The target was YxiS, from Bacillaceae.

Target sequence: MDHRSKEKEIIEKYQQDEKMMILAFAQWCINHDIDPVEVYSIAYPQQEENTLLKEAVASTVSKEESEEIPLSSLFAVFEIYGNEELAFALSEKVKSLK

Starting minibinder sequence: QEIVEEIAEIIEEVEEIPEDDVTDDLIAMLRLLLKLFRGGRSVSRRSKKAFLRWFIRQARRFAKDNPDYAEEIEEEIEILEEILEEQ

A model of the two together, with the target as the first chain:
């Protein structure tokens, strides 16, 4: 039981951490009038349906109700977590807005 | 460094609360915050504090949505607010 329980616990922990990262990402997009689904699809073009992203978008609030999320903090979280695909997609989207 | 230790202690305290979805979500938020403060060396302290303020708002939302755990969540929010004021 310990080996299987330990492995399952590790997987669930990563999934929960990813959920919170995706929420911050989605809220940042909403705060800047960007479609988080669009940016996510650039990072992961083979994932046409993503439950975590859909749940995160449903949990966002309007930009008027949200606190500011600093872009530099969001990039740092992606880098620390190793999500290079989403970091790249977001950086490309940000450049296109200028 | 001191902020990292304080956040880690909060995580340990929250892990003692009975397991459910609210507790798991709060721990995940705290782990994300810990990773930012521990590893976000290129990020200014001001930007880290803004991210912390966002997290505090999310934690308050969790407390409103889960009144049975609100007192426990508010205790951790007070610690996070103290960190925000010190930095």
């Amino acid at each position: 039981m310990d080996h299987r329980s330990k492995e399952k616990e590790i997987i669930e922990k990563y999934q929960q951490d990813e959920k919170m990262m995706i929420l911050a990402f989605a809220q940042w997009c909403i705060n800047h009038d960007i479609d988080p689904v669009e940016v996510y699809s650039i990072a992961y073009p083979q994932q046409e349906e993503n439950t975590l992203l859909k749940e995160a978008v449903a949990s966002t609030v309007s930009k008027e109700e949200s606190e500011e999320i600093p872009l530099s903090s969001l990039f740092a979280v992606f880098e620390i977590y190793g999500n290079e695909e989403l970091a790249f997609a977001l950086s490309e989207k940000v450049k296109s807005l200028k | 460094q001191e902020i990292v230790e304080e956040i880690a202690e909060i995580i340990e305290e929250v892990e003692e609360i009975p397991e459910d979805d609210v507790t798991d979500d709060l721990i995940a938020m705290l782990r994300l915050l810990l990773k930012l403060f521990r590893g976000g060396r290129s990020v200014s302290r001001r930007s880290k504090k803004a991210f912390l303020r966002w997290f505090i708002r999310q934690a308050r939302r969790f407390a409103k949505d889960n009144p049975d755990y609100a007192e426990e969540i508010e205790e951790e929010i007070e610690i996070l607010e103290e960190i925000l004021e010190e930095q």

All structures and binding effects described here were predicted by a model, and none should be taken as an experimental finding.

## Mutant 1: Ser47Phe

The Ser47Phe mutant was predicted to bind more weakly than the starting design, which served as the reference. The change put a large aromatic ring in place of a small hydroxyl group in the binder's third helix. Neither protein could be placed reliably on the target, so contacts offered no explanation. Ser47 was kept.

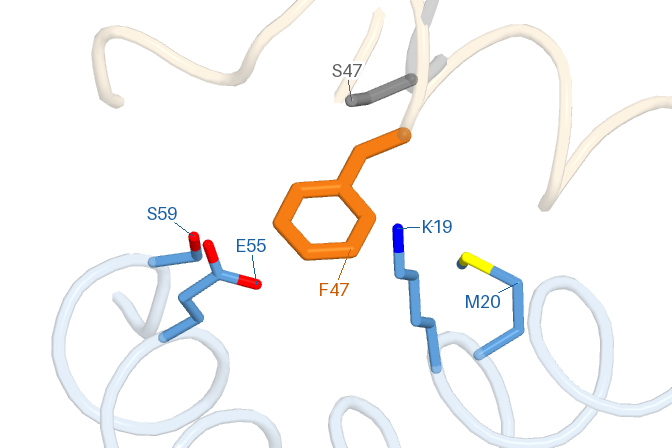
Ser47Phe near target Lys19, Met20, Glu55 and Ser59, with the old binder laid onto the new pose, the old side chain gray, the new one orange and target residues blue. Here and below, any dashes link polar atoms that lie close in one sampled model; a bond that most other predictions lack is treated as absent in the text.

## Mutant 2: Asp24Gln

Asp24Gln raised the predicted affinity, and this mutant became the reference. With aspartate at this position in the second helix, the binding geometry had been uncertain; with glutamine, a pose emerged in which the new side chain just grazed target Gln16. So light a contact hardly explained the gain. Removing a negative charge near an acidic target may have helped.

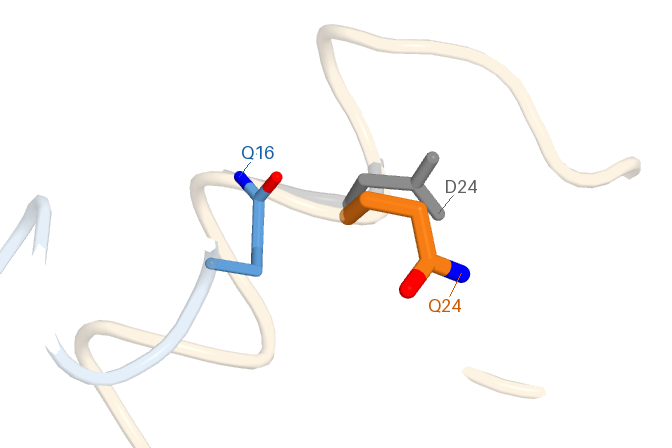
Asp24Gln, shown with target Gln16.

## Mutant 3: Leu36Met

The effect of Leu36Met was a looser predicted hold on the target. Leu36, in the second helix, had rested against target Ser73 and Val77, whereas the mutant had no dependable pose. Methionine is also hydrophobic, but it is longer and more flexible, so the site probably suited the compact, branched shape of leucine. The change was dropped.

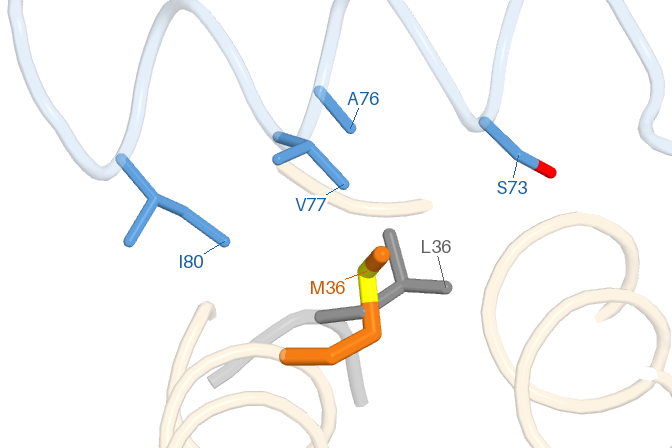
Leu36Met, shown with target Ser73, Ala76, Val77 and Ile80.

## Mutant 4: Arg57Asn

When Arg57Asn was tried, modelled binding dropped. From the third helix, Arg57 had reached an acidic target loop, lying along Glu67, forming a salt bridge with it and donating a hydrogen bond to the backbone of Glu65. The mutant could not be positioned with confidence. Asparagine presumably lacked both the reach and the positive charge for this role, and arginine stayed.

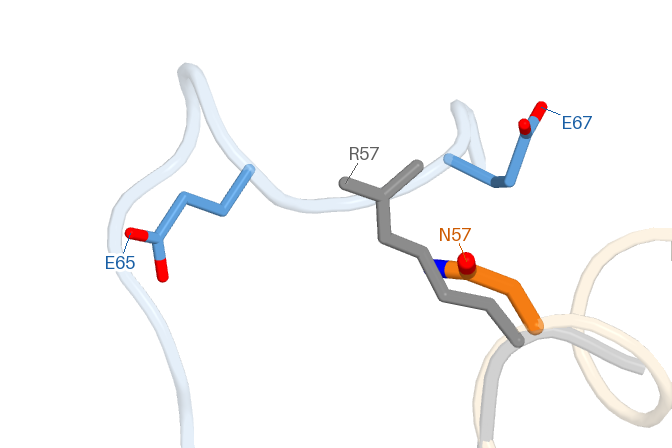
Arg57Asn, shown with target Glu65 and Glu67.

## Mutant 5: Ser47Tyr

The Ser47Tyr mutant was expected to bind far more weakly than the reference. Ser47 now had a defined place, against target Pro70 where a loop leads into a helix, with a hydrogen bond to Ser72 and a backbone hydrogen bond to Ser73. Tyrosine left the pose unresolved and was rejected. Its hydroxyl sits beyond a bulky ring, probably too far out to substitute for that of serine.

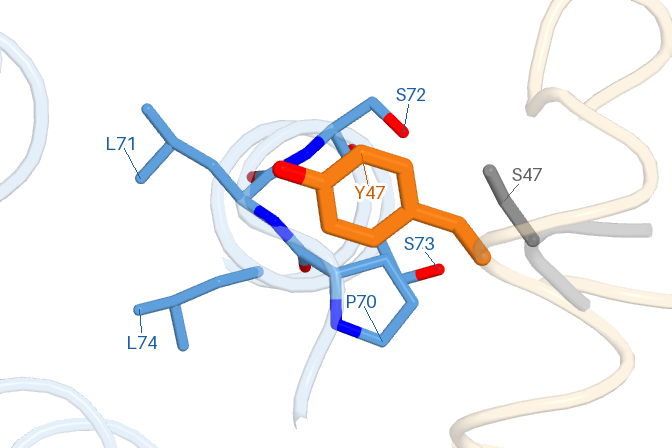
Ser47Tyr, with the mutant laid onto the earlier design's pose beside target Pro70, Leu71, Ser72, Ser73 and Leu74.

## Mutant 6: Ser47Phe with Gln24 present

Ser47Phe, made this time in the Gln24 reference, sharply lowered the predicted affinity. The close fit of serine against target Pro70, Ser72 and Ser73 again gave way to an uncertain pose. Phenylalanine brings nearly the bulk of tyrosine and has no side-chain group for ordinary hydrogen bonding, so both crowding and lost polarity were plausible causes. It was discarded.

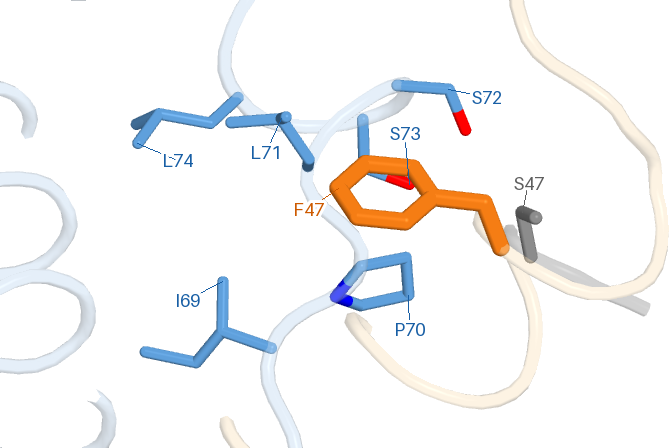
Ser47Phe, with the mutant laid onto the earlier design's pose beside target Ile69, Pro70, Leu71, Ser72, Ser73 and Leu74.

## Mutant 7: Phe51Lys

With Phe51Lys, the computed grip on the target became much looser. Phe51, one helical turn beyond Ser47, had nestled among target Ala24, Ile69, Pro70 and Ser73. No reliable pose remained with lysine. Burying a charged amine in such a largely nonpolar patch is costly, and a slender chain would probably fill it less well than a ring. Phe51 was retained.

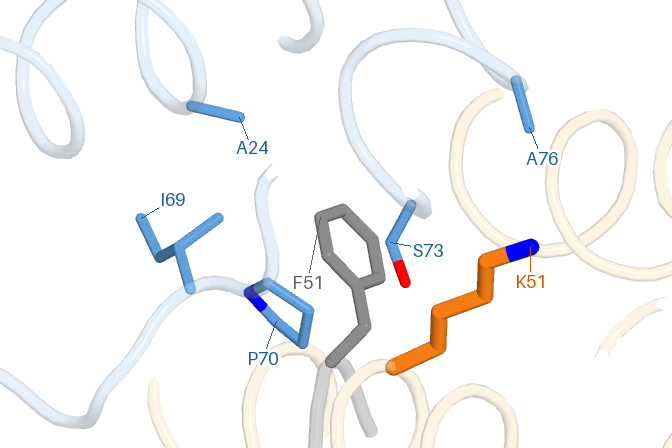
Phe51Lys, with the mutant laid onto the earlier design's pose beside target Ala24, Ile69, Pro70, Ser73 and Ala76.

## Mutant 8: Ser47Val

On testing Ser47Val, binding fell steeply in the model. The contacts of serine with target Pro70, Ser72 and Ser73 were replaced by no trustworthy arrangement, and the change was set aside. Valine is much smaller than the aromatic residues, so ring bulk could not be the whole story. The site seemed to need a polar group, and perhaps an unbranched β-carbon as well.

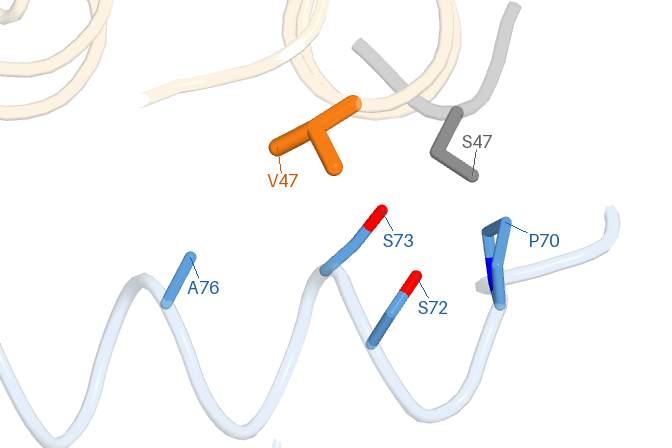
Ser47Val, shown with target Pro70, Ser72, Ser73 and Ala76.

## Mutant 9: Phe51Tyr

Weaker binding than the reference was predicted for the Phe51Tyr mutant, which was not kept. Phenylalanine had fitted against target Ala24, Ile69, Pro70 and Ser73, and adding just a hydroxyl made the pose uncertain. The penalty was smaller than with lysine, perhaps because the ring survived. Both results suggested a site intolerant of polar groups.

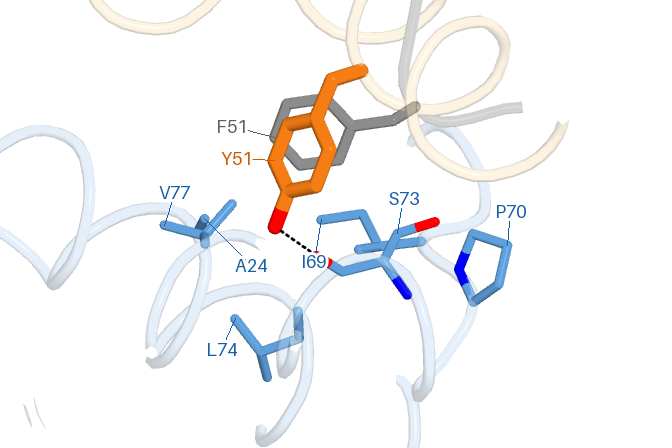
Phe51Tyr, shown with target Ala24, Ile69, Pro70, Ser73, Leu74 and Val77.

## Mutant 10: Met29Leu

Met29Leu greatly increased the predicted affinity, and this mutant, which also carried Gln24, became the reference. Both residues lay against target Met20 from the second helix. The new contacts appeared nearby: binder Arg31 formed a hydrogen bond to target Gln16, and binder Leu32 met target Asp17. The less flexible leucine may have seated the whole helix better, illustrating how a change can act through its neighbours.

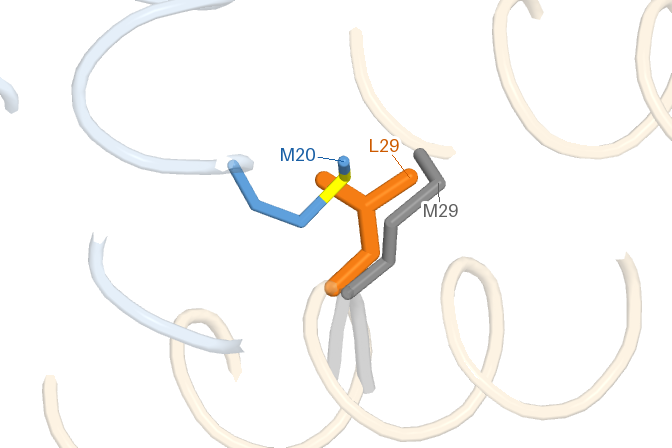
Met29Leu, shown with target Met20.

## Mutant 11: Trp54Gln

The modelled consequence of Trp54Gln was a far looser hold. Trp54, in the third helix, had spanned Leu23 and Ala24 on a target helix and Glu67 and Ile69 on the adjacent loop. With glutamine, the binder lost its well-defined placement. A smaller, polar side chain probably could not replace the broad indole surface, and tryptophan remained.

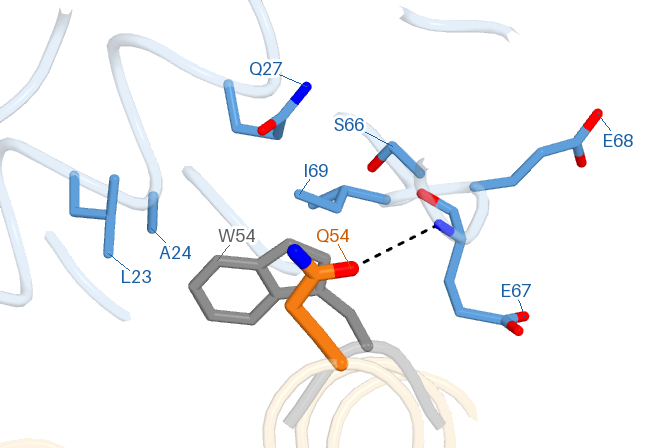
Trp54Gln, shown with target Leu23, Ala24, Gln27, Ser66, Glu67, Glu68 and Ile69.

## Mutant 12: Ser47Asp

Ser47Asp was tried, and predicted binding declined. Aspartate preserved the contact with target Pro70, the hydrogen bond to Ser72 and the backbone hydrogen bond to Ser73, while binder Val43 gained a contact with Ser73. However, it lost a further hydrogen bond that serine made to Ser73 in this reference. A short polar residue thus seemed enough to maintain the pose, but the neutral hydroxyl fitted better and was kept.

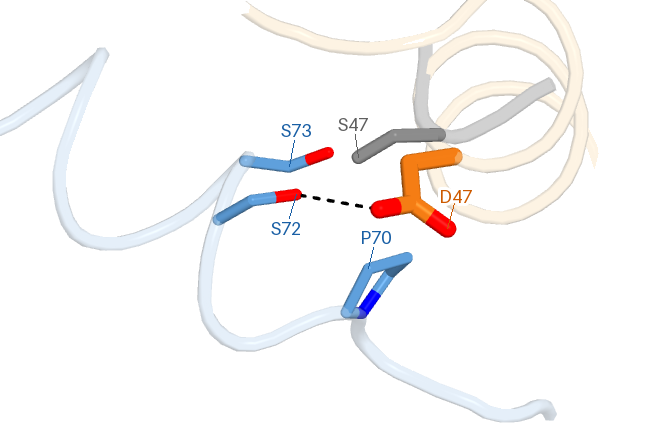
Ser47Asp, shown with target Pro70, Ser72 and Ser73.

## Mutant 13: Ala50Ser

The Ala50Ser mutant was expected to bind about as well as the reference. Alanine and serine both leaned on target Pro70 from the third helix. The added hydroxyl was apparently accommodated but made no new hydrogen bond to the target, so either small residue seemed adequate. Ala50 stayed.

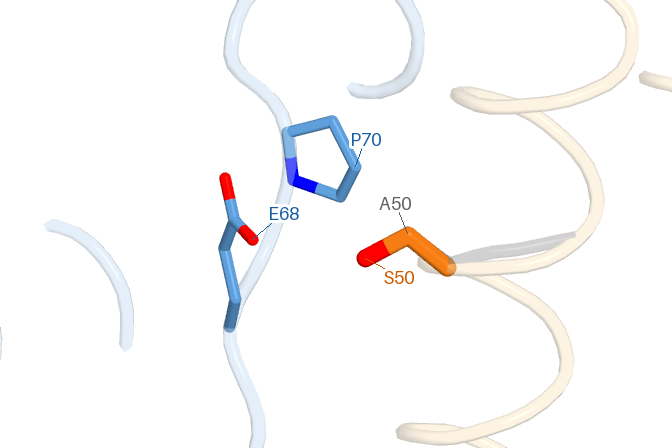
Ala50Ser, shown with target Glu68 and Pro70.

## Mutant 14: Lys35Ile

Lys35Ile reduced the computed affinity substantially and was rejected. Like lysine, isoleucine touched target Ile80 and Tyr81 from the second helix. Binder Gln24 gained contact with target Gln16, but the Arg31 hydrogen bond to Gln16 and the Leu32 contact with Asp17 disappeared. These were the interactions that had arrived with Leu29, suggesting that the β-branched side chain shifted the helix. Hydrophobic neighbours did not guarantee that a more hydrophobic residue would help.

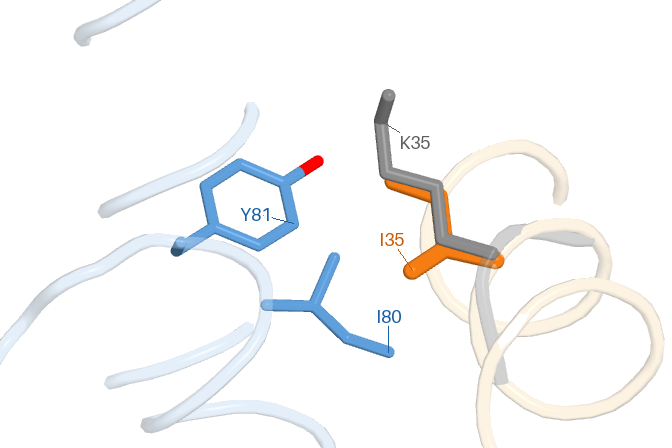
Lys35Ile, shown with target Ile80 and Tyr81.

## Mutant 15: Leu32Ile

Leu32Ile gave a tighter predicted hold, and the mutant became the reference, retaining Gln24 and Leu29. Before and after the change, this second-helix residue sat among target Asp17, Met20, Met21, Val77 and Tyr81, bridging two target helices. The unchanged partners did not account for the gain. Isoleucine has essentially the same volume as leucine, so its different branching may simply have matched the hollow better.

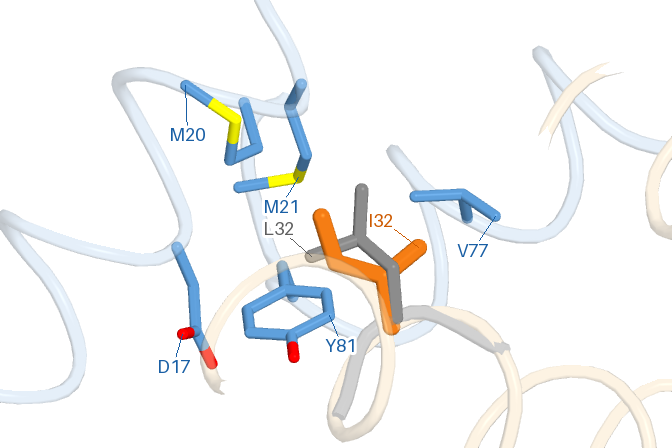
Leu32Ile, shown with target Asp17, Met20, Met21, Val77 and Tyr81.

## Mutant 16: Thr23Ile

When Thr23Ile was introduced, binding held roughly steady in the model. Neither residue, at the beginning of the second helix, made a lasting contact with the target, so the added hydrophobic surface presumably had nothing to engage. Binder Trp54 lost its contact with target Leu23, without evident cost. The reference was unchanged.

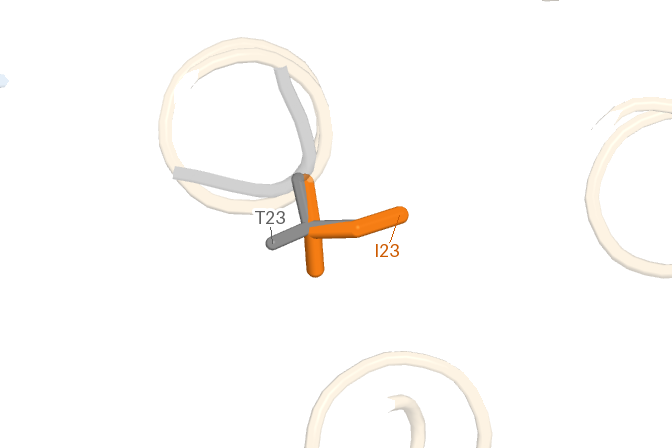
Thr23Ile, with no target residue close enough to be drawn.

## Mutant 17: Gln58Phe

The Gln58Phe mutant was predicted to bind on a par with the reference. Glutamine, in the third helix, had only brushed target Leu23, whereas phenylalanine lay against both Met20 and Leu23. Binder Trp54 gained a hydrogen bond to target Ser66, and binder Arg61 gained one to the backbone of Glu65, but Trp54 lost contact with Leu23. The gains and the loss may have cancelled, and Gln58 was kept.

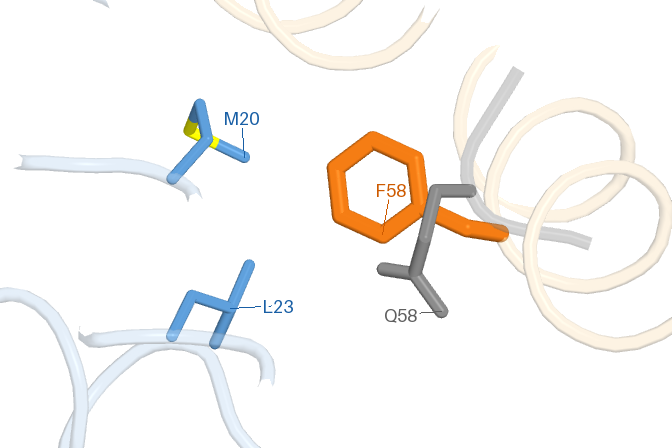
Gln58Phe, shown with target Met20 and Leu23.

## The final design and the target's preferences

The best design was mutant 15, carrying Asp24Gln, Met29Leu and Leu32Ile. It was predicted to bind far better than the starting design, with a confidently modelled interface.

Final sequence: QEIVEEIAEIIEEVEEIPEDDVTQDLIALLRILLKLFRGGRSVSRRSKKAFLRWFIRQARRFAKDNPDYAEEIEEEIEILEEILEEQ

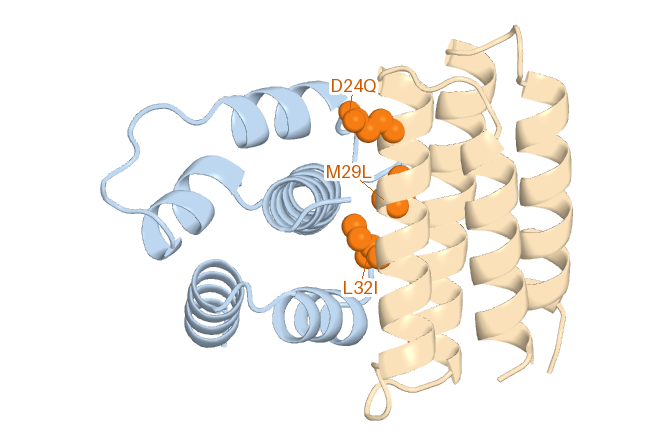
The whole final complex, with the target pale blue, the binder pale orange and the side chains that differ from the start as orange spheres.

In the binder's second helix, the predictions favored branched aliphatic residues of particular shapes: Leu29 against target Met20, Ile32 between the two target helices, and Leu36 against Ser73 and Val77. Lysine was preferred to isoleucine at position 35, and glutamine to aspartate at 24, although Gln24 had no steady target contact in the end. Binder Asp25 and Arg31 formed salt bridges with target Lys19 and Asp17, respectively, but were never varied.

In the third helix, the predictions favored a small hydroxyl at position 47 for target Ser72 and Ser73, a nonpolar ring at 51 beside Ile69 and Pro70, a broad aromatic residue at 54, and a long, positively charged side chain at 57 for the acidic loop. Positions 23, 50 and 58 tolerated the changes tried without benefiting from them.

The predictions argued against hydrophobic or acidic replacements for Ser47, polar replacements for Phe51 or Trp54, a short neutral residue at 57, and methionine at 29 or 36. Overall, they favored preserving the hydrogen bonds and salt bridges while refining the shape of hydrophobic side chains already in the interface.